The surface that the binder covered on the CdiA-CT RNase A domain-containing protein from Streptomyces was made largely of strands and loops. A strand rich in serine and alanine lay near a polar loop and further strands bearing valine, methionine and arginine. The binder was a 65-residue minibinder with a sheet and a helix. Nothing was measured at the bench: every structure and outcome here was computed.

Target sequence: MRTRLRDDSSASSASSFKDLTSAQRFTQAALDDVDNADRIEKWIERVERRKQNNPGWDPNNSKIQPPIELSFNDVTGSTISGTDYAQNGDRAQASDTHKVRVVLRYRDGLNPPFTVVTSMPVN

Starting binder sequence: MSIEYEKEGGKFVLYLDEDSPNTLTILYVYKKITFEALIDVNSPNFKEEVEKAEEEFVEVVKKLQ

Folding the sequences together gives this model.
Amino acid sequence: MRTRLRDDSSASSASSFKDLTSAQRFTQAALDDVDNADRIEKWIERVERRKQNNPGWDPNNSKIQPPIELSFNDVTGSTISGTDYAQNGDRAQASDTHKVRVVLRYRDGLNPPFTVVTSMPVN
Amino acid sequence: MSIEYEKEGGKFVLYLDEDSPNTLTILYVYKKITFEALIDVNSPNFKEEVEKAEEEFVEVVKKLQ
């Protein structure tokens, strides 16, 4: 039997929301959270300061790090680990998730000056 | 620094944290599914791990088509 768990330095997963309406609702809630909104504002300020101080630097692919997250009492979606899929194939079982992760990128010229790269349910 | 490109109807996004570039994040977004791989940039097999993740995500999506 072959396994990658102990010798691999990587982790992988595939995740999905139940539908687009809930995806939008959970994502918007994560962005609207008071602590997350403060992080986003401060990130934008840092990017704009760096842009002004470093003319050769392109801000338009900078991403907030770590990504925005918010936990919910409700199920946000499901995820399958790459390890479980490698071991079990199509019989791998999805796990319910209660968190969303939102990857934001800076986009000069927008108001607010960012876009959502993707949103995913996670554990 | 990030790289974005489309393949098999989905979009790959590869990026590092500019302040702490120890982990490459690979995202592949296909319809409602987001695939994610986190790869240690210091892995002795780094390039192979990146190529393998890319191939595995595309192979799963091809089965859905």

The binder's fourth strand paired with target residues A11 to S15, while its other strands lay against the target's V103, R105, V117 and T118. Each variant was made from the baseline, the best design up to that point, and compared with it. All edits were in the binder.

The first variant, D17E, lengthened a loop aspartate that rested against target Q65. Predicted binding was weaker, and no reliable pose emerged. Since the charge was unchanged, the extra methylene may have fitted this loop poorly.

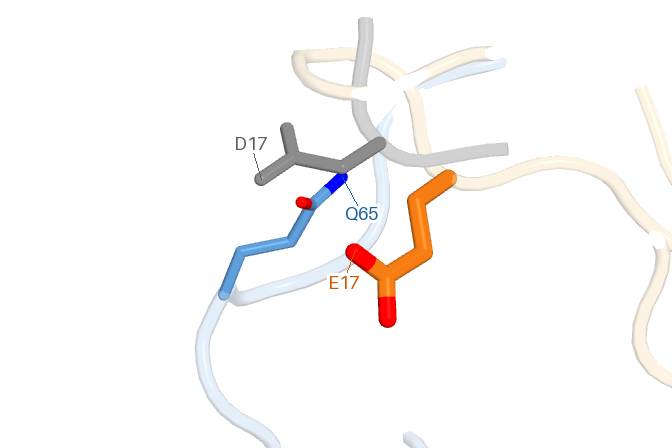
D17E beside target Q65, with the old side chain gray, the new one orange and target residues blue. Each close-up shows one of several predicted models, with close polar atoms joined by dashes; some don't hold up in repeat predictions, and the text doesn't count them.

K32G, I33K and E36V came together. K32 had hydrogen-bonded to the backbone of target K18, and I33 had grazed target A14 to S16. E36 had paired with target S13, lain against M120 and formed a salt bridge with R101. Predicted affinity decreased, and the placement became uncertain. Valine cannot form that bridge, although any of the edits could have been responsible.

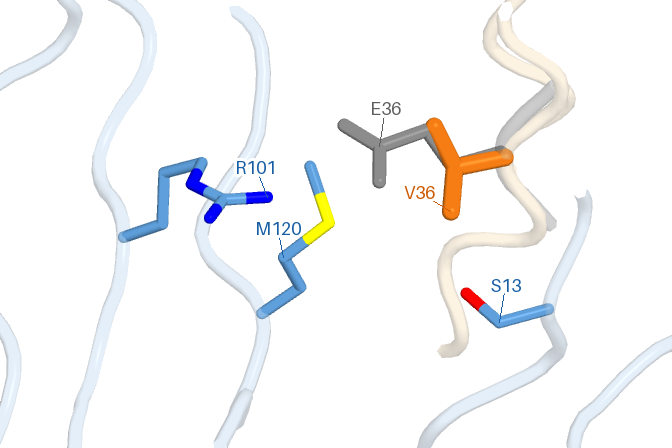
E36V overlaid on the baseline pose, with target S13, R101 and M120.

D17H, T34N and A37L altered the contact with target Q65, a threonine that hydrogen-bonded to target S15 and T118 while touching M120, and an alanine set against target S12. The combination was computed to be strongly unfavorable and gave no dependable pose. Asparagine suits strands less well than threonine, which may have contributed.

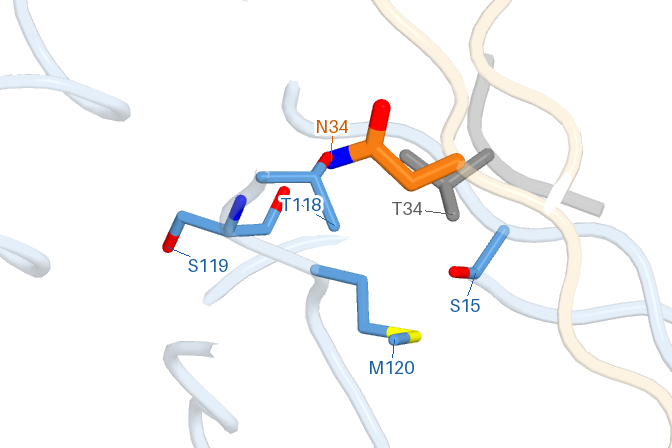
T34N overlaid on the baseline pose, with target S15, T118 and M120.

E36A and A37I replaced the partner of target R101 and the alanine beside target S12. Predicted binding was much weaker, with no settled position for the binder. Loss of the salt bridge and crowding at the paired strands were both plausible causes.

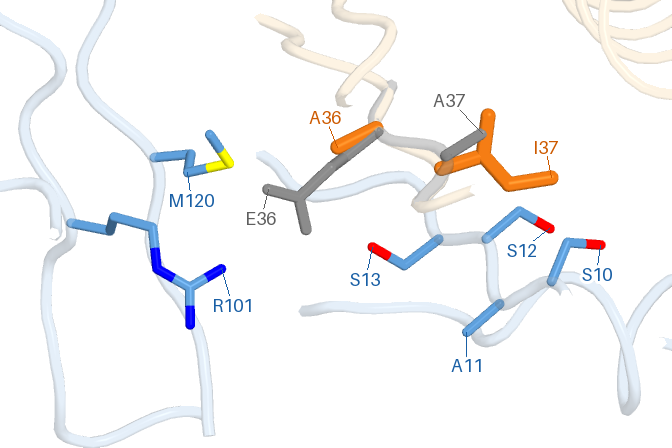
E36A and A37I overlaid on the baseline pose, with target S12, R101 and M120.

Another variant combined S2A, E18I and A37V. S2 had hydrogen-bonded to target K63, E18 had formed a salt bridge with target R50, and A37 had touched target S12. Predicted affinity fell sharply, and the complex could not be modelled with confidence. Every enlargement of A37 had now fared badly, suggesting limited room, but each had come with the loss of other polar groups.

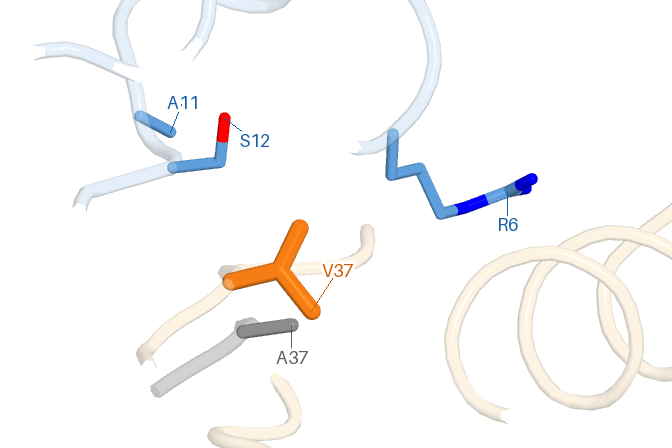
A37V near target R6, A11 and S12.

E49K reversed the charge of a helix residue that hydrogen-bonded to target S9. Predicted binding was essentially unchanged, and the edit was not kept. Lysine also bonded to S9, probably because a serine hydroxyl can both donate and accept hydrogen bonds.

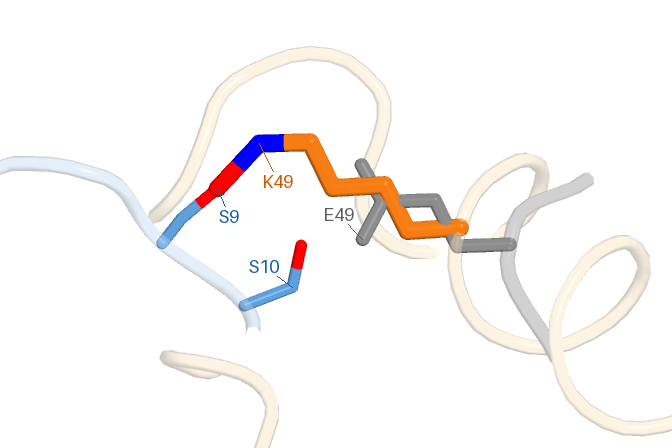
E49K beside target S9 and S10.

E49S shortened the same partner of target S9, and A53T changed a helix residue with no persistent target contact. The pair was computed to be favorable and became the baseline. Neither new residue touched the target consistently, and binder K32 lost its bond to target K18, so the contacts did not explain the gain.

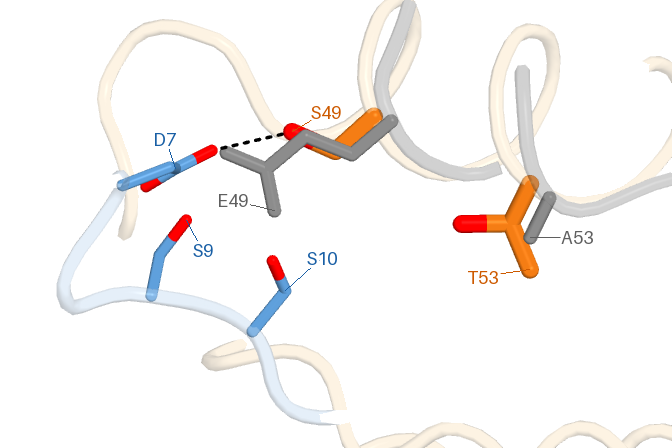
E49S and A53T near target D7, S9 and S10.

L16I and S49K changed a loop residue and a helix residue, both without lasting target contacts. This variant was expected to be a much weaker binder and had no trustworthy pose. Lysine had been tolerated at 49 before, which cast suspicion on L16I, though the background now differed.

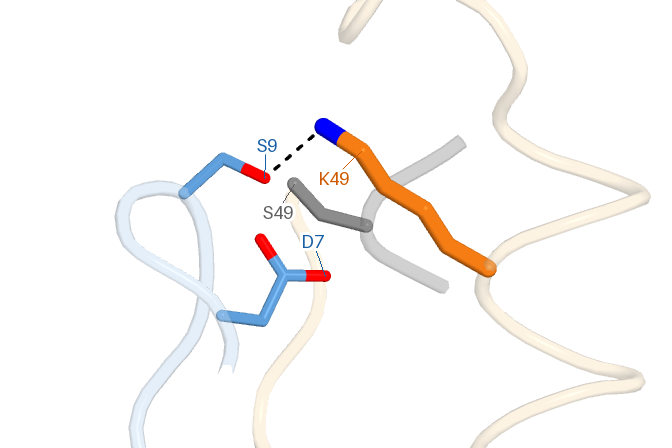
S49K near target D7 and S9.

D17P and T34I replaced the aspartate against target Q65 and the threonine that met target S15, T118 and M120. Predicted affinity decreased greatly, leaving the binding mode unresolved. Proline constrains a loop and isoleucine lacks the hydroxyl that could bond to T118, so either change might have mattered.

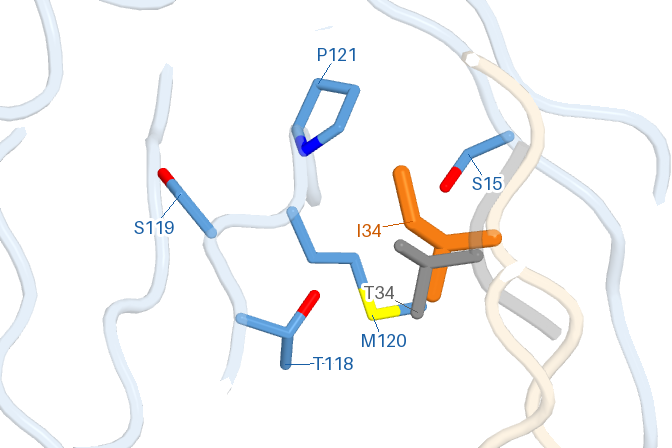
T34I with target S15, T118 and M120.

L16I was then made alone, at the loop leucine that had no regular target partner. Predicted binding was weaker, again without a reliable pose. Isoleucine branches closer to the backbone and may have disturbed the loop's shape. The drop was smaller than when S49K accompanied it.

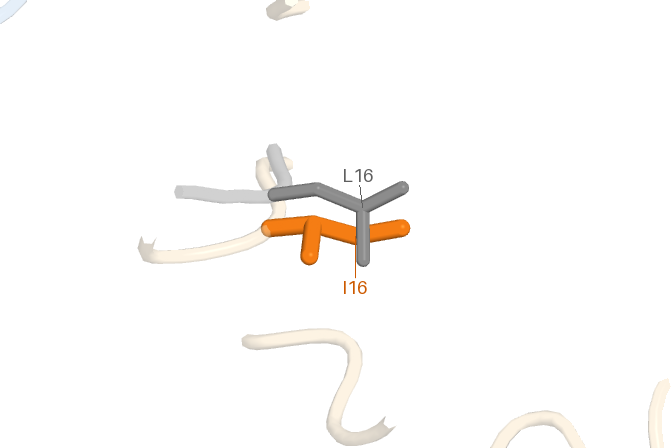
L16I, with no target residue close enough to be drawn.

D17P was also tried singly, replacing the aspartate against target Q65. It was computed to be unfavorable. Proline only brushed Q65, and binder E18 now lay against that residue, giving up its bridge to target R50. Binder Y15 and L27 lost contact with target V103. Binder K32 regained its bond to target K18, but binder K63 approached the like charge of target R2. The stiffer loop seemed to cost packing beyond its own position.

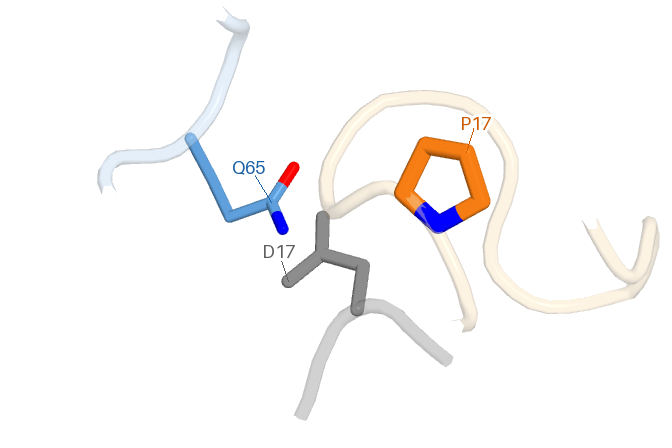
D17P beside target Q65.

K32D reversed the charge of a loop lysine that skimmed target S15 to K18. Predicted affinity stayed about level, and the baseline stood. Aspartate made only slight contact with target S15 to F17, consistent with a peripheral position.

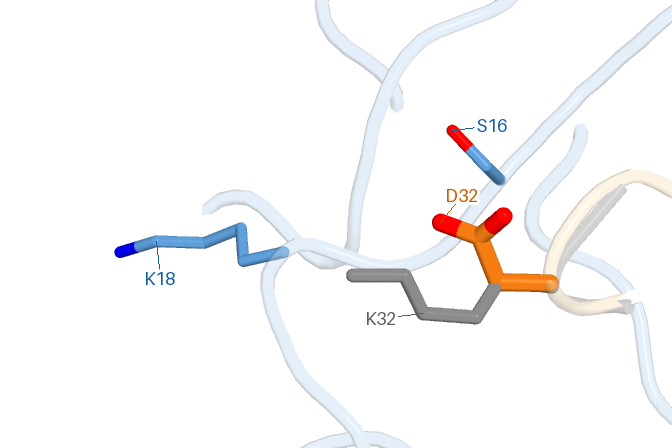
K32D near target S16 and K18.

E4T and E18I replaced the glutamates that formed salt bridges with target R105 and R50, respectively. The variant was expected to be a weaker binder. In a shifted pose, T4 scarcely reached R105, while I18 lay against target I64, Q65 and P66 and made a backbone bond to Q65. Binder L27 left target V103. The new packing apparently did not repay these losses.

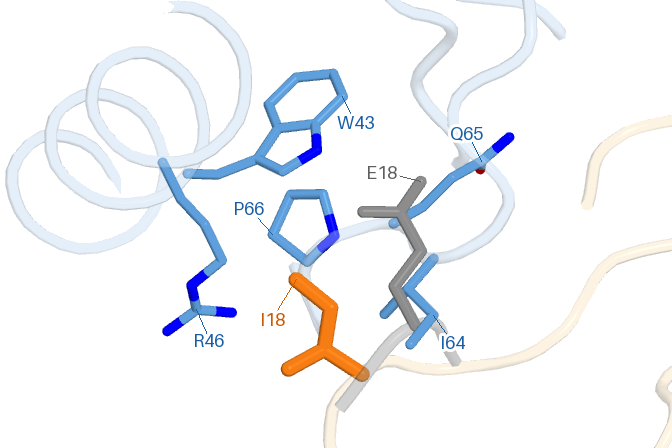
E18I with target R46, I64, Q65 and P66, the old binder overlaid on the new pose.

E4F and L38M changed the partner of target R105 and the leucine whose backbone paired with target A11. Predicted binding was far weaker, and no clear pose was found. Removing the acid at position 4 had again coincided with a loss, although methionine could have shared the blame.

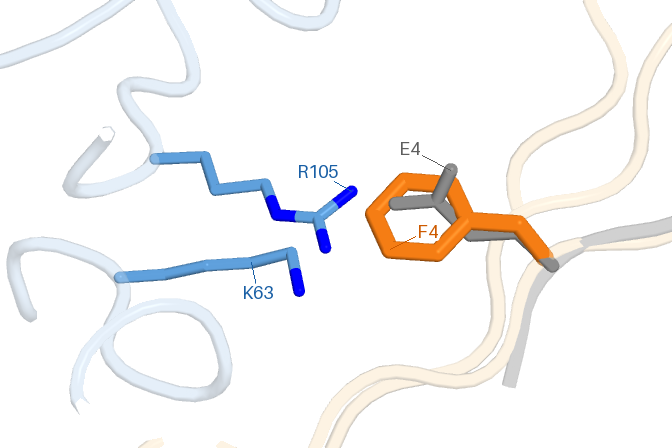
E4F overlaid on the baseline pose, with target K63 and R105.

E36S and L38F changed the residues paired with target S13 and A11, the former also contacting R101 and M120. Predicted affinity dropped steeply, and the binder's position was uncertain. Serine could not replace the salt bridge, and phenylalanine may have been too bulky at the strand's end.

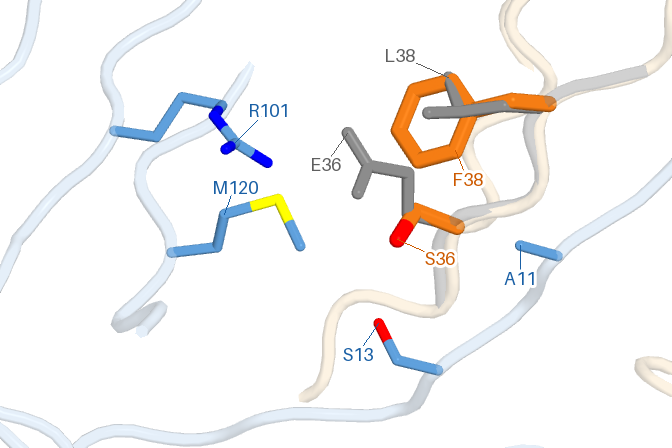
E36S and L38F overlaid on the baseline pose, with target A11, S13, R101 and M120.

D17P, K32D and T34I were then combined, changing the contact with target Q65, the light touch on target S15 to K18, and the threonine at target S15, T118 and M120. Predicted binding was stronger, and all three edits were carried forward. The pose shifted. I34 kept the backbone bond to S15 and the contact with M120 but lost the bond to T118, while P17 and D32 only grazed the target. Binder I3 gained packing against target N61 and K63 and a backbone bond to R105. Binder S2 and Y15 lost their contacts with target K63, and binder E18 lost its bridge to R50.

K32D had been neutral alone, and the other two edits had been strongly unfavorable as a pair. The predicted gain therefore depended on the combination, perhaps because it allowed the binder to settle differently.

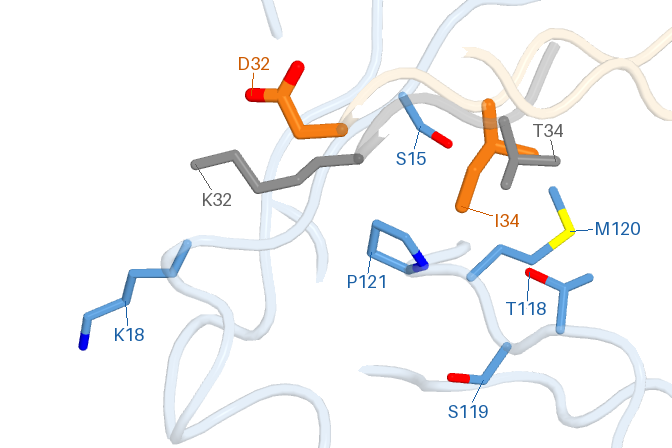
T34I and K32D with target S15, K18, T118 and M120.

E4Q, F35I and E36A came next. E4 now formed salt bridges with target R105 and R107, F35 rested on target A14, and E36 still met target S13, R101 and M120. The set was computed to be highly unfavorable, without a credible pose. Neutralizing both acids was a likely cause, though the loss of the aromatic ring could not be separated from it.

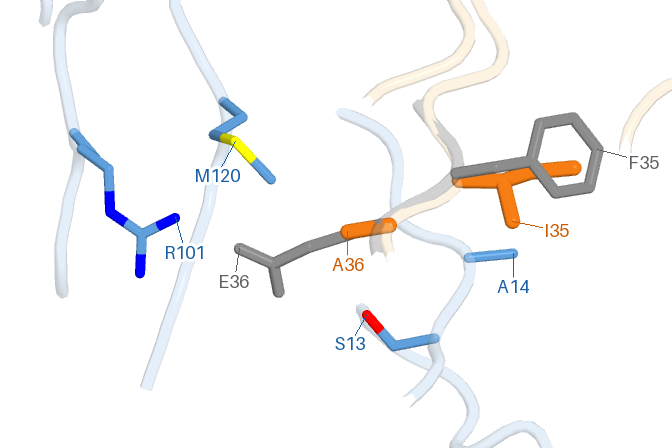
F35I and E36A overlaid on the baseline pose, with target S13, A14, R101 and M120.

D19F and I39E changed a loop aspartate against target P67 and a strand isoleucine with no sustained target contact. Predicted affinity was much lower, and the complex was poorly defined. The ring may have crowded P67, or the new charge may have unsettled the binder's own fold.

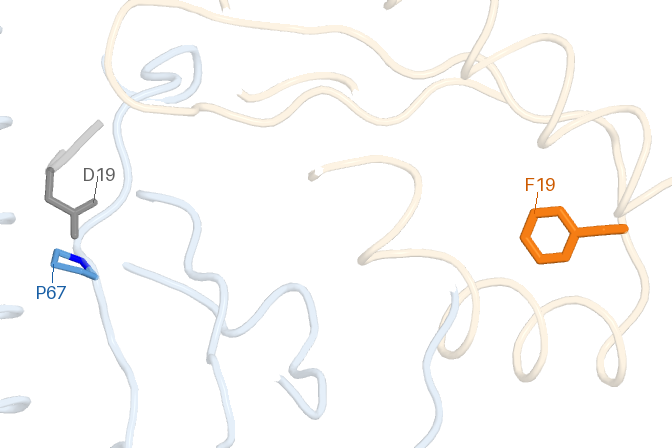
D19F overlaid on the baseline pose, with target P67.

L38S shrank a leucine that by now only brushed target A11. This variant was expected to be a stronger binder and became the baseline. S38 restored the backbone hydrogen bond to A11. Leucine had made that bond in the starting pose, so the smaller side chain probably helped by letting the strands close up in the shifted arrangement.

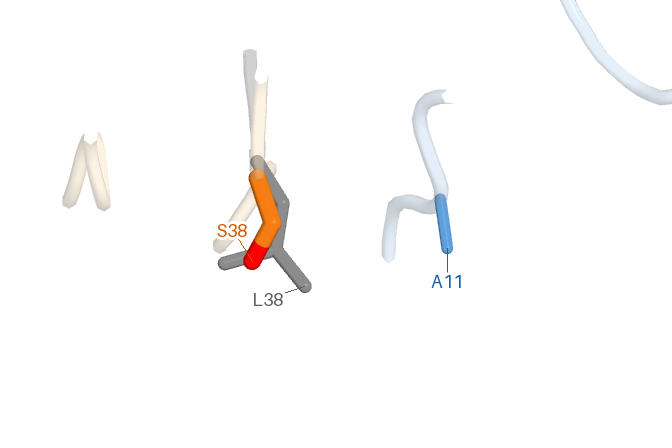
L38S beside target A11.

That variant was the best design overall, carrying D17P, K32D, T34I, L38S, E49S and A53T. Its interface was modelled with confidence, and its predicted binding was far stronger than at the start.

Final binder sequence: MSIEYEKEGGKFVLYLPEDSPNTLTILYVYKDIIFEASIDVNSPNFKESVEKTEEEFVEVVKKLQ

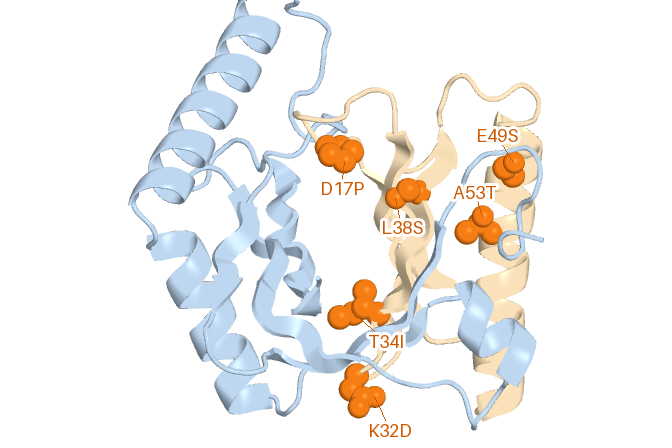
The final complex, with the target pale blue, the binder pale orange and the side chains changed from the start as orange spheres.

The predictions favored a binder whose residues 34, 36 and 38 paired backbone to backbone with target S15, S13 and A11. Along that strand they favored isoleucine at 34 against target M120, when accompanied by P17 and D32, and a small serine at 38. The best design also kept F35 on target A14, A37 on target S12, and glutamates at 4 and 36 facing target R105 and R101. Around the strand, binder V13, Y15, L27 and V29 covered target V117, V103, M120 and T118, respectively. Binder I3, L16, E18 and D19 held the target loop from N61 to P67, with E18 also forming a salt bridge to target R46.

The predictions argued against isoleucine at 16, glutamate at 17 and proline there on its own. They also disfavored removing the acids at 4 and 36, enlarging A37, or putting methionine or phenylalanine at 38, although those changes were only ever seen alongside other edits.